The starting design was an antibody Fv, a pair of heavy and light variable domains, modelled against a sterol carrier protein from Roseobacteraceae. Every structure and binding effect described here was computed, and none was measured.

Target sequence: MTKPTLEEMTAEMRKRVGEDSGFGHTVKFNFGDDGVIFIDAKNVPHVVSNEDNDAETIVNIKFGDFCKISDGSKDPTEAFMAGRMTIDGNVDAGWKLGSIIGPDRA

Starting design: VH: EVQLLESGGRLVQPGGSLTLSCAASGFTFSSYVMSWLRQAPGKGLEWVSGIFPNEGITYYAASVKGRFTISRDNSKNTLYLQMNSLTADDTAVYYCAKLKRLSFFGYSFDYWGQGTLVTVSS VL: DIQMTQSPSTLSASVGDRVNITCRASQSILGALAWYQQKPGKAPKFLMYKVSNLHTGVPSRFSGSGSGTEFTLTISSLQPDDFATYYCQHSELPPLTFGQGTKVEIK

The predicted pose of the binder on its target:
Amino acid sequence: MTKPTLEEMTAEMRKRVGEDSGFGHTVKFNFGDDGVIFIDAKNVPHVVSNEDNDAETIVNIKFGDFCKISDGSKDPTEAFMAGRMTIDGNVDAGWKLGSIIGPDRA
Amino acid sequence: EVQLLESGGRLVQPGGSLTLSCAASGFTFSSYVMSWLRQAPGKGLEWVSGIFPNEGITYYAASVKGRFTISRDNSKNTLYLQMNSLTADDTAVYYCAKLKRLSFFGYSFDYWGQGTLVTVSS
Amino acid sequence: DIQMTQSPSTLSASVGDRVNITCRASQSILGALAWYQQKPGKAPKFLMYKVSNLHTGVPSRFSGSGSGTEFTLTISSLQPDDFATYYCQHSELPPLTFGQGTKVEIK
């Protein structure tokens, strides 16, 4: 799989999140210089954008690592334990992201 | 087909040491989180230890941390558990398991070995 | 840590019965829940994942439901092969923990 652009990954995340996931929080994936993916799952319909808004939970990770986690080639728990991914703000909500993101929606 | 085969379980005295092995086949061993779980006689299941494929990151249950060491040899498709300072509370069937990622941070154990019995008794 | 509590601990049933096993989580989980079947002297067998998805080869008489803190495994018509102990396990975040098990016995 060729590496997706930020725009392509954002569209994929919008598809995975849907209109109402039940998650009930806001989250921002912060890729540093590569931008952000912001998800408002607190309101319905859910919003996914690249706007650098404030969020309850901020996940700091390189965009390349995020893409590898999304396609299943890199383990997010390993990335977190290795310090390649950090979670700021509402850490408890951050741990529950698995219901709305990740490779196994089957 | 995925196969996992544990070996090395036996009777040991309290304070003793033991190494368990798990031979794996039927999947790309080096790409997966591997784990040891245990089940004491008549009791439920406990996640004992795990080892991640890329960074050498390990997990240990509080009950075994500092006494047990998990390791893997990807060239031999083999998972190991070194157990030291054993007590009667460590008596259990020990299972080798392959992890399946079901969510961003969540795992389940989709394939298990048949288990190997460790008995710690004087 | 998320704790999983199953009920009942033991259930007596006859072939053909509808069986329900309940699993409760100490805090809300968003569907990262698995079920295992274990027969005496055997390893646990992966049965279901994400509440209701059957693992390969699992008969359609098995189904799962639930959300939030309460989840149910249902066997619609119990067969002789189904007398076993069943465990739930949350897959939401480490540490991964199991329920204490529900033993389904022949009446």

Binder residues carry H: or L: for the heavy or light chain, and unprefixed residues belong to the target. Numbering runs sequentially along each chain, without an antibody numbering scheme.

The heavy chain supplied most of the starting interface. In CDR-H3, H:Phe104 and H:Phe105 lay against a hydrophobic patch formed by Ile69, Pro76, Met85, Ile87, Trp95 and Ile101, while H:Arg101 hydrogen-bonded to the backbone of Ile69 and H:Tyr107 to Asp75 and Thr77. CDR-H2 covered the helix bearing Glu78 and Met81, with a salt bridge from H:Glu55 to Arg84. The light chain added scattered contacts, including L:Leu30 against Phe23 and Ser99. Each mutant was made from, and compared with, the best design so far: the incumbent.

## Mutant 1: threonine in CDR-H3

H:p.Leu102Thr was predicted to be beneficial. The leucine had only grazed Asp104, and the threonine had no persistent target contact. Elsewhere, H:Asn54 gained a hydrogen bond to the backbone of Asp75, the backbone of H:Ile57 bonded to Glu78, and H:Tyr59 replaced H:Ile57 against Met81. H:Arg101 lost Pro103 and H:Phe104 lost Met85.

Removing a greasy side chain with little to cover may have let the loops settle differently, though the contacts offered no direct explanation. This mutant became the incumbent.

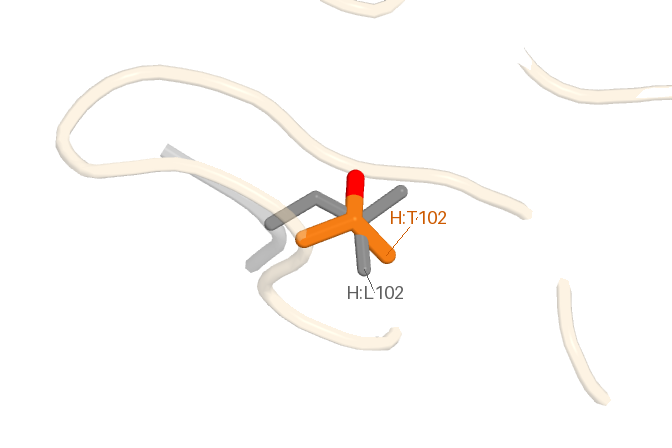
H:p.Leu102Thr with the old binder laid onto the new pose, the old side chain gray and the new one orange; target residues, blue in these close-ups, are too distant to be drawn here. In every panel, a dashed line is a polar contact in that particular model; a bond that most other predictions lack is treated as absent in the text.

## Mutant 2: a larger ring at H:104

With H:p.Phe104Trp, predicted binding was reduced. The tryptophan kept the phenylalanine's contacts with Ile69, Pro76, Leu97, Gly98 and Ile101 and also reached Met85. H:Ile57 regained Met81, but neighboring H:Phe105 lost its backbone hydrogen bond to Thr77.

The larger ring may have nudged the loop in this setting, at a cost that the extra packing did not repay. The edit was not kept.

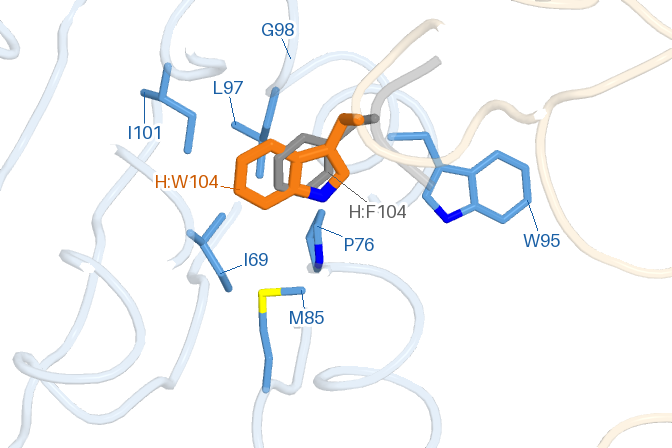
H:p.Phe104Trp among Ile69, Pro76, Met85, Trp95, Leu97, Gly98 and Ile101.

## Mutant 3: both CDR3 loops

Together, H:p.Arg101Tyr and L:p.Pro94Asn were predicted to be strongly deleterious. In the incumbent, H:Arg101 had formed a salt bridge with Asp75, hydrogen-bonded to Thr77 and rested on Pro76, while L:Pro94 had only brushed Thr77 and Met81. The mutant could not be placed reliably on the target, so its contacts were unknown.

Tyrosine cannot supply arginine's positive charge, and asparagine lacks proline's hold on the backbone. Either loss could have mattered, and both edits were dropped.

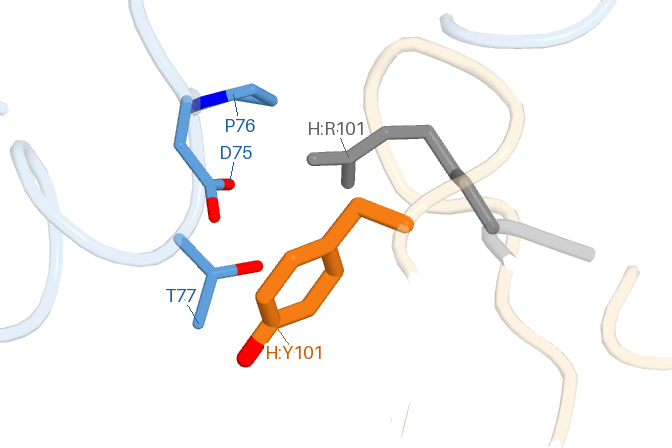
H:p.Arg101Tyr with Asp75, Pro76 and Thr77.

## Mutant 4: three hydrophobic substitutions

Predicted binding was improved by the combination of H:p.Phe104Trp, H:p.Gly106Leu and L:p.Lys50Phe. The tryptophan retained Ile69, Pro76, Leu97 and Gly98, added Met85 and Trp95, and gave up Ile101. H:Leu106 leaned on Trp95, whereas the glycine had merely skimmed Thr77. L:Lys50 had been marginally near Asp104, and its replacement found no lasting partner.

Nearby, H:Ser103 gained a hydrogen bond to the backbone of Trp95, and H:Ile57 returned to Met81. H:Phe105 lost Pro76 and Met85, and L:Leu93 lost Trp95.

Since the tryptophan alone had been unfavorable, one or both companions seemed to make the difference. Leucine against the broad ring of Trp95 was a plausible contributor, but it was never isolated. All three edits were carried forward.

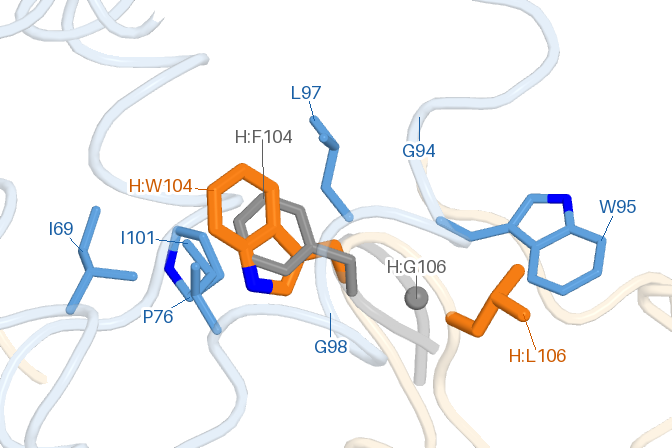
H:p.Phe104Trp and H:p.Gly106Leu with Ile69, Pro76, Gly94, Trp95, Leu97, Gly98 and Ile101.

## Mutant 5: lysine and histidine in the heavy chain

Pairing H:p.Pro53Lys with H:p.Arg101His sharply reduced predicted binding. H:Pro53 had sat at the fringe of Glu78, and H:Arg101 had paired with Asp75 and lain against Pro76. No dependable pose emerged.

Histidine is shorter than arginine and mostly uncharged at neutral pH, so it probably could not maintain the salt bridge. As in mutant 3, however, a loop proline was removed too, leaving the cause ambiguous. The incumbent stayed.

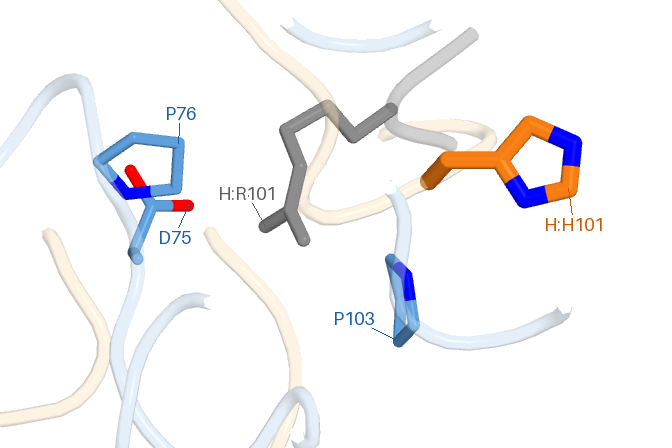
H:p.Arg101His, laid onto the earlier design's pose, with Asp75, Pro76 and Pro103.

## Mutant 6: two smaller side chains

The edits H:p.Ile57Thr and L:p.Leu30Val were predicted to be highly deleterious. The threonine kept the isoleucine's backbone bond and packing with Glu78 and added a side-chain hydrogen bond to it, but no longer covered Met81 or Ala82. The valine touched Asp92 and Trp95, just as the leucine had. H:Asn54 lost its backbone bond to Glu78, H:Glu55 came close to that like-charged residue, and L:Leu93 picked up Thr77.

The visible damage centered on CDR-H2, suggesting that a new hydrogen bond was poor compensation for lost hydrophobic cover and charge repulsion. The valine's share was unknown, and neither edit was retained.

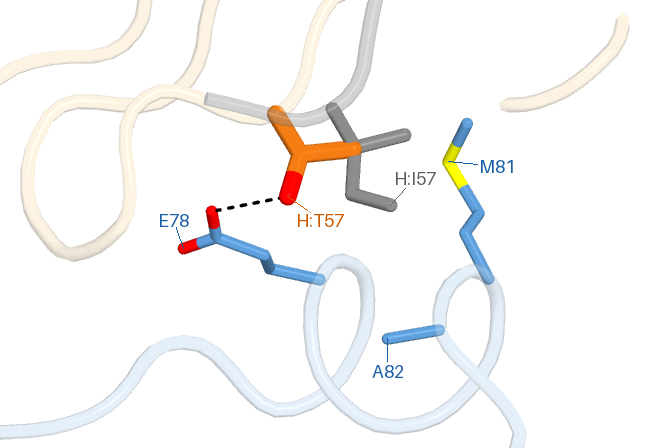
H:p.Ile57Thr beside Glu78, Met81 and Ala82.

## Mutant 7: leucine in CDR-L3

On its own, L:p.Pro94Leu caused a large fall in predicted binding. The proline had no consistent target contact, yet the mutant had no trustworthy pose.

Contacts did not explain this. Proline restricts the backbone and may have held CDR-L3 in a useful shape, which would also fit the result with asparagine in mutant 3. The proline was kept.

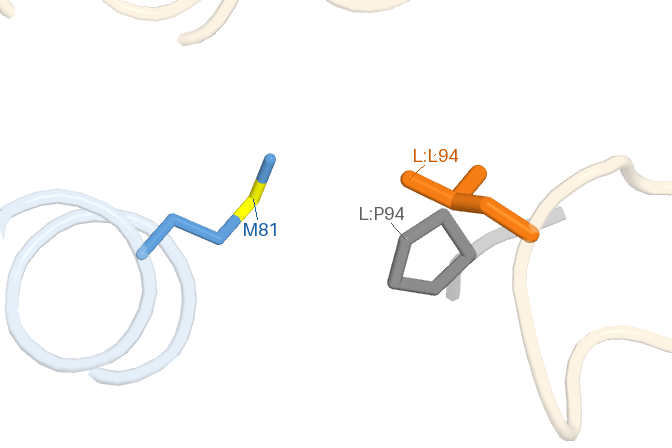
L:p.Pro94Leu, laid onto the earlier design's pose, with Met81.

## Mutant 8: CDR-H3 and CDR-L1

Predicted binding was greatly reduced by H:p.Phe105Val with L:p.Leu30Gln. H:Phe105 had nestled against Thr77, Phe80 and Ile87, its backbone bonded to Thr77, while L:Leu30 had met Asp92 and Trp95. The mutant's placement was too uncertain to read.

Valine was probably too short to fill the ring's space, and glutamine put a polar group where leucine had covered Trp95. The two effects could not be separated, and the pair was discarded.

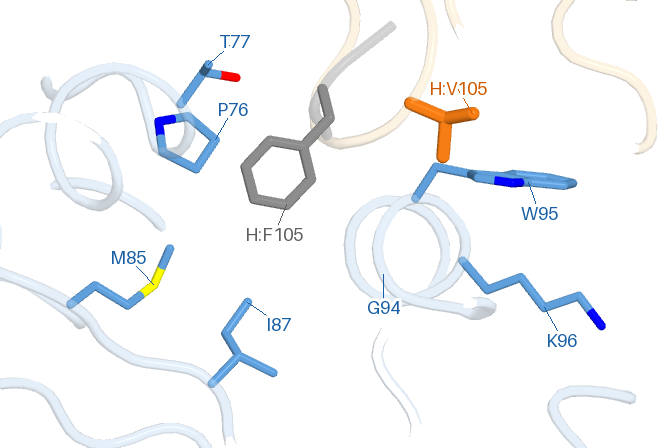
H:p.Phe105Val, laid onto the earlier design's pose, with Pro76, Thr77, Met85, Ile87 and Trp95.

## Mutant 9: a more hydrophobic CDR-H2

The trio H:p.Glu55Ile, H:p.Ile57Leu and H:p.Tyr59Phe was predicted to be severely deleterious. H:Glu55 had formed the salt bridge to Arg84, H:Ile57 had covered Glu78, Met81 and Ala82, and H:Tyr59 had touched Met81. No convincing complex was obtained.

Isoleucine removed the charge that complemented Arg84, the most obvious chemical loss. The other edits were conservative, but altered branching or a missing hydroxyl could also have mattered. None was adopted.

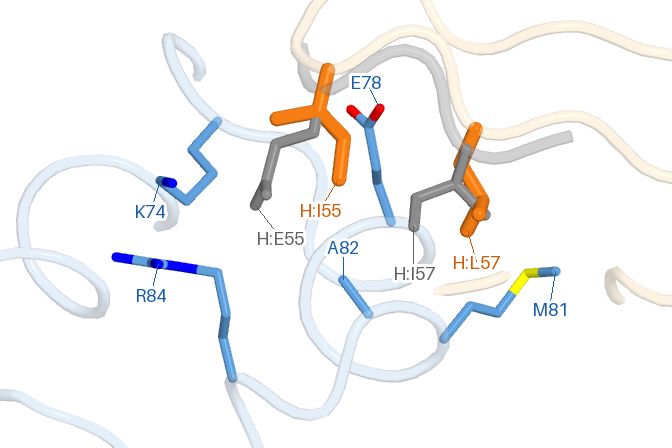
H:p.Ile57Leu and H:p.Glu55Ile with Lys74, Glu78, Met81, Ala82 and Arg84.

## Mutant 10: both CDR1 loops

H:p.Val33Thr with L:p.Gly31Asn was predicted to be strongly beneficial. H:Val33 had scarcely reached Asp75, and the threonine had no regular contact. L:Gly31 had lacked a stable partner, whereas the asparagine hydrogen-bonded through its backbone to Ser99.

The binder also shifted on the target. H:Arg101 now lay against Ile69 and bonded to the backbones of Ile69 and Lys74. H:Asn54 lost its bonds to the backbones of Ser73 and Asp75, and H:Glu55 stopped packing against Arg84 while keeping the salt bridge.

The gain may have come from this reseating as much as from the bond to Ser99, and neither edit could be credited alone. Both entered the new incumbent.

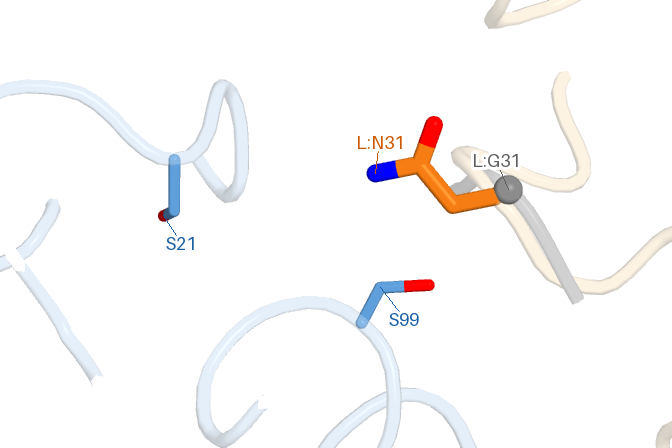
L:p.Gly31Asn, with the old binder laid onto the new pose, near Ser21 and Ser99.

## Mutant 11: L:94 in the shifted pose

Applied to the new incumbent, L:p.Pro94Leu greatly reduced predicted binding. Once more the proline had no sustained target contact, and the leucine version could not be positioned with confidence.

The same result in two backgrounds strengthened the inference that this proline supported the loop's shape. The edit was rejected.

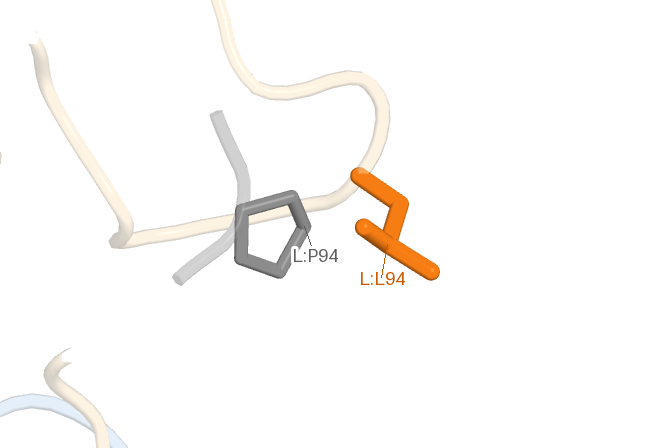
L:p.Pro94Leu, with no target residue near enough to be drawn.

## Mutant 12: glycine and tryptophan in CDR-H2

A steep drop in predicted binding followed H:p.Glu55Gly and H:p.Ile57Trp. H:Glu55 had bonded to Glu78 through its backbone and to Arg84 through its charge, while H:Ile57 had covered Met81 and Ala82. The mutant's pose was unresolved.

Glycine removed the salt bridge and probably loosened the loop, and tryptophan may have fitted the helix surface less well than isoleucine. The incumbent was unchanged.

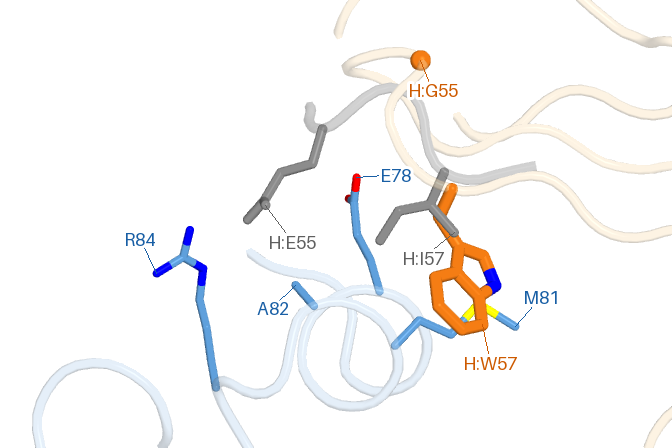
H:p.Ile57Trp and H:p.Glu55Gly, laid onto the earlier design's pose, with Glu78, Met81, Ala82 and Arg84.

## Mutant 13: CDR-H2 with CDR-L2

Combining H:p.Glu55Gly and H:p.Ile57Trp with L:p.His55Tyr was predicted to be strongly deleterious. The residues contacting Arg84, Met81 and Ala82 were replaced as before, and L:His55 had made no steady contribution to the contacts. Again there was no reliable pose.

The tyrosine did not rescue the heavy-chain pair, and its own effect could not be judged. All three were set aside.

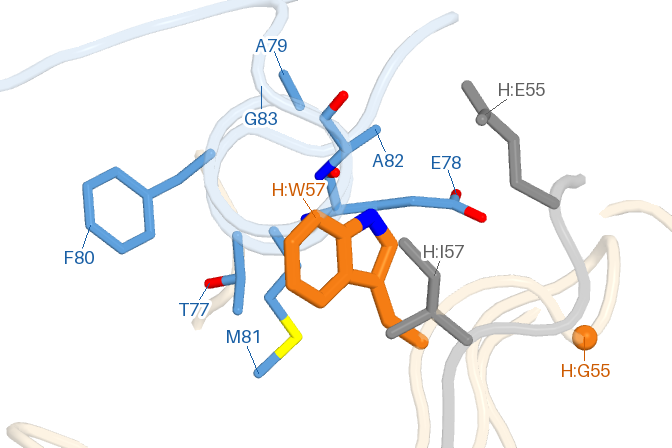
H:p.Ile57Trp and H:p.Glu55Gly, laid onto the earlier design's pose, with Thr77, Glu78, Met81 and Ala82.

## Mutant 14: two glutamates and a framework tyrosine

With H:p.Glu55Thr, L:p.Tyr49Arg and L:p.Glu92Trp, predicted binding was much reduced. Besides the H:Glu55 bridge to Arg84, the incumbent had a salt bridge from L:Glu92 to Lys96, and that glutamate also rested on Trp95. L:Tyr49 had been only just within reach of Pro103. The mutant yielded no credible placement.

Removing the acidic partners of both basic residues was a likely cause, although the framework arginine could have contributed. The edits were dropped.

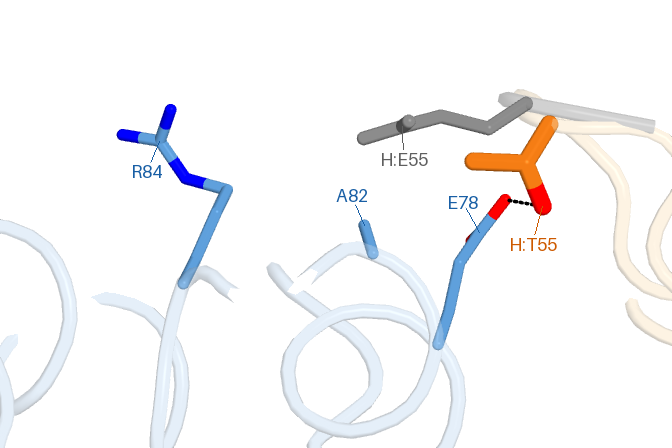
H:p.Glu55Thr with Glu78, Ala82 and Arg84.

## Mutant 15: charge changes in three loops

H:p.Gly56Lys, H:p.Ser103Glu and L:p.Glu92Tyr were jointly predicted to be very deleterious. H:Gly56 had lightly touched Glu78, H:Ser103 had fitted against Gly98 and hydrogen-bonded to the backbones of Gly98 and Gly102, and L:Glu92 had engaged Trp95 and Lys96. The complex could not be modelled confidently.

Glutamate is larger than serine and cannot ordinarily donate a hydrogen bond to a backbone carbonyl. Tyrosine forfeited the pairing with Lys96, and lysine may have strained a turn that suited glycine. The blame could not be divided, and the incumbent stood.

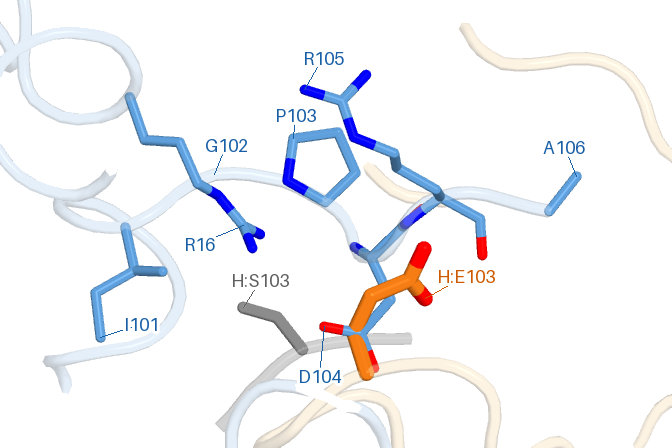
H:p.Ser103Glu, laid onto the earlier design's pose, with Arg16, Ile101, Gly102, Pro103 and Asp104.

## The resulting design

The best design overall was mutant 10, with predicted binding greatly improved over the start and a confidently modelled interface. It carried H:p.Val33Thr, H:p.Leu102Thr, H:p.Phe104Trp, H:p.Gly106Leu, L:p.Gly31Asn and L:p.Lys50Phe.

Final design: VH: EVQLLESGGRLVQPGGSLTLSCAASGFTFSSYTMSWLRQAPGKGLEWVSGIFPNEGITYYAASVKGRFTISRDNSKNTLYLQMNSLTADDTAVYYCAKLKRTSWFLYSFDYWGQGTLVTVSS VL: DIQMTQSPSTLSASVGDRVNITCRASQSILNALAWYQQKPGKAPKFLMYFVSNLHTGVPSRFSGSGSGTEFTLTISSLQPDDFATYYCQHSELPPLTFGQGTKVEIK

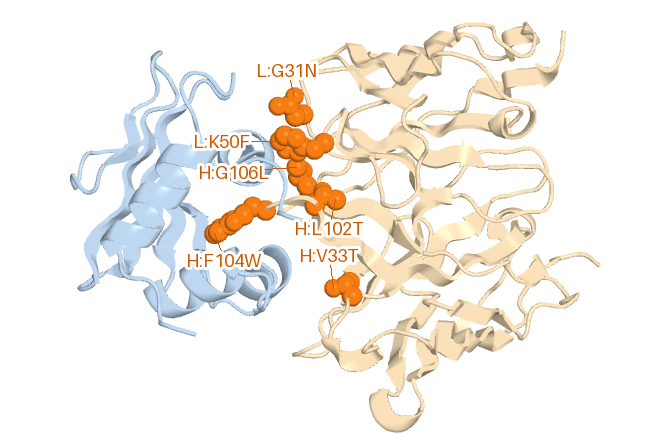
The whole final complex, with the target pale blue, the binder pale orange and the side chains that differ from the start as orange spheres.

## What this target wants

The predictions favored an aromatic CDR-H3 tip on the hydrophobic patch. In the final model, H:Trp104 met Phe29, Phe66, Ile69, Pro76, Leu97 and Ile101, while H:Phe105 covered Pro76, Thr77, Met85, Ile87 and Trp95. The tryptophan was favored only in company with H:Leu106 and L:Phe50, both of which ended up against Gly98.

Around that core, they favored matched charges: H:Arg101 with Asp104, H:Glu55 with Arg84 and L:Glu92 with Lys96. Small polar residues suited the stretch from Gly98 to Asp104, where H:Ser103 bonded through its side chain and H:Thr102 and L:Asn31 through their backbones. H:Tyr107 supplied hydrogen bonds to Asp75 and Thr77. Hydrophobic cover came from H:Phe52, H:Ile57 and H:Tyr59 over Met81, and from L:Leu30 at Phe23.

The predictions disfavored mutants that removed those charges, shrank H:Phe105, enlarged H:Ser103 or replaced H:Ile57 or L:Leu30, although each of these changes came bundled with others. The clearest single warning was against replacing L:Pro94 with leucine, which sharply reduced predicted binding even though the proline had no lasting contact with the target.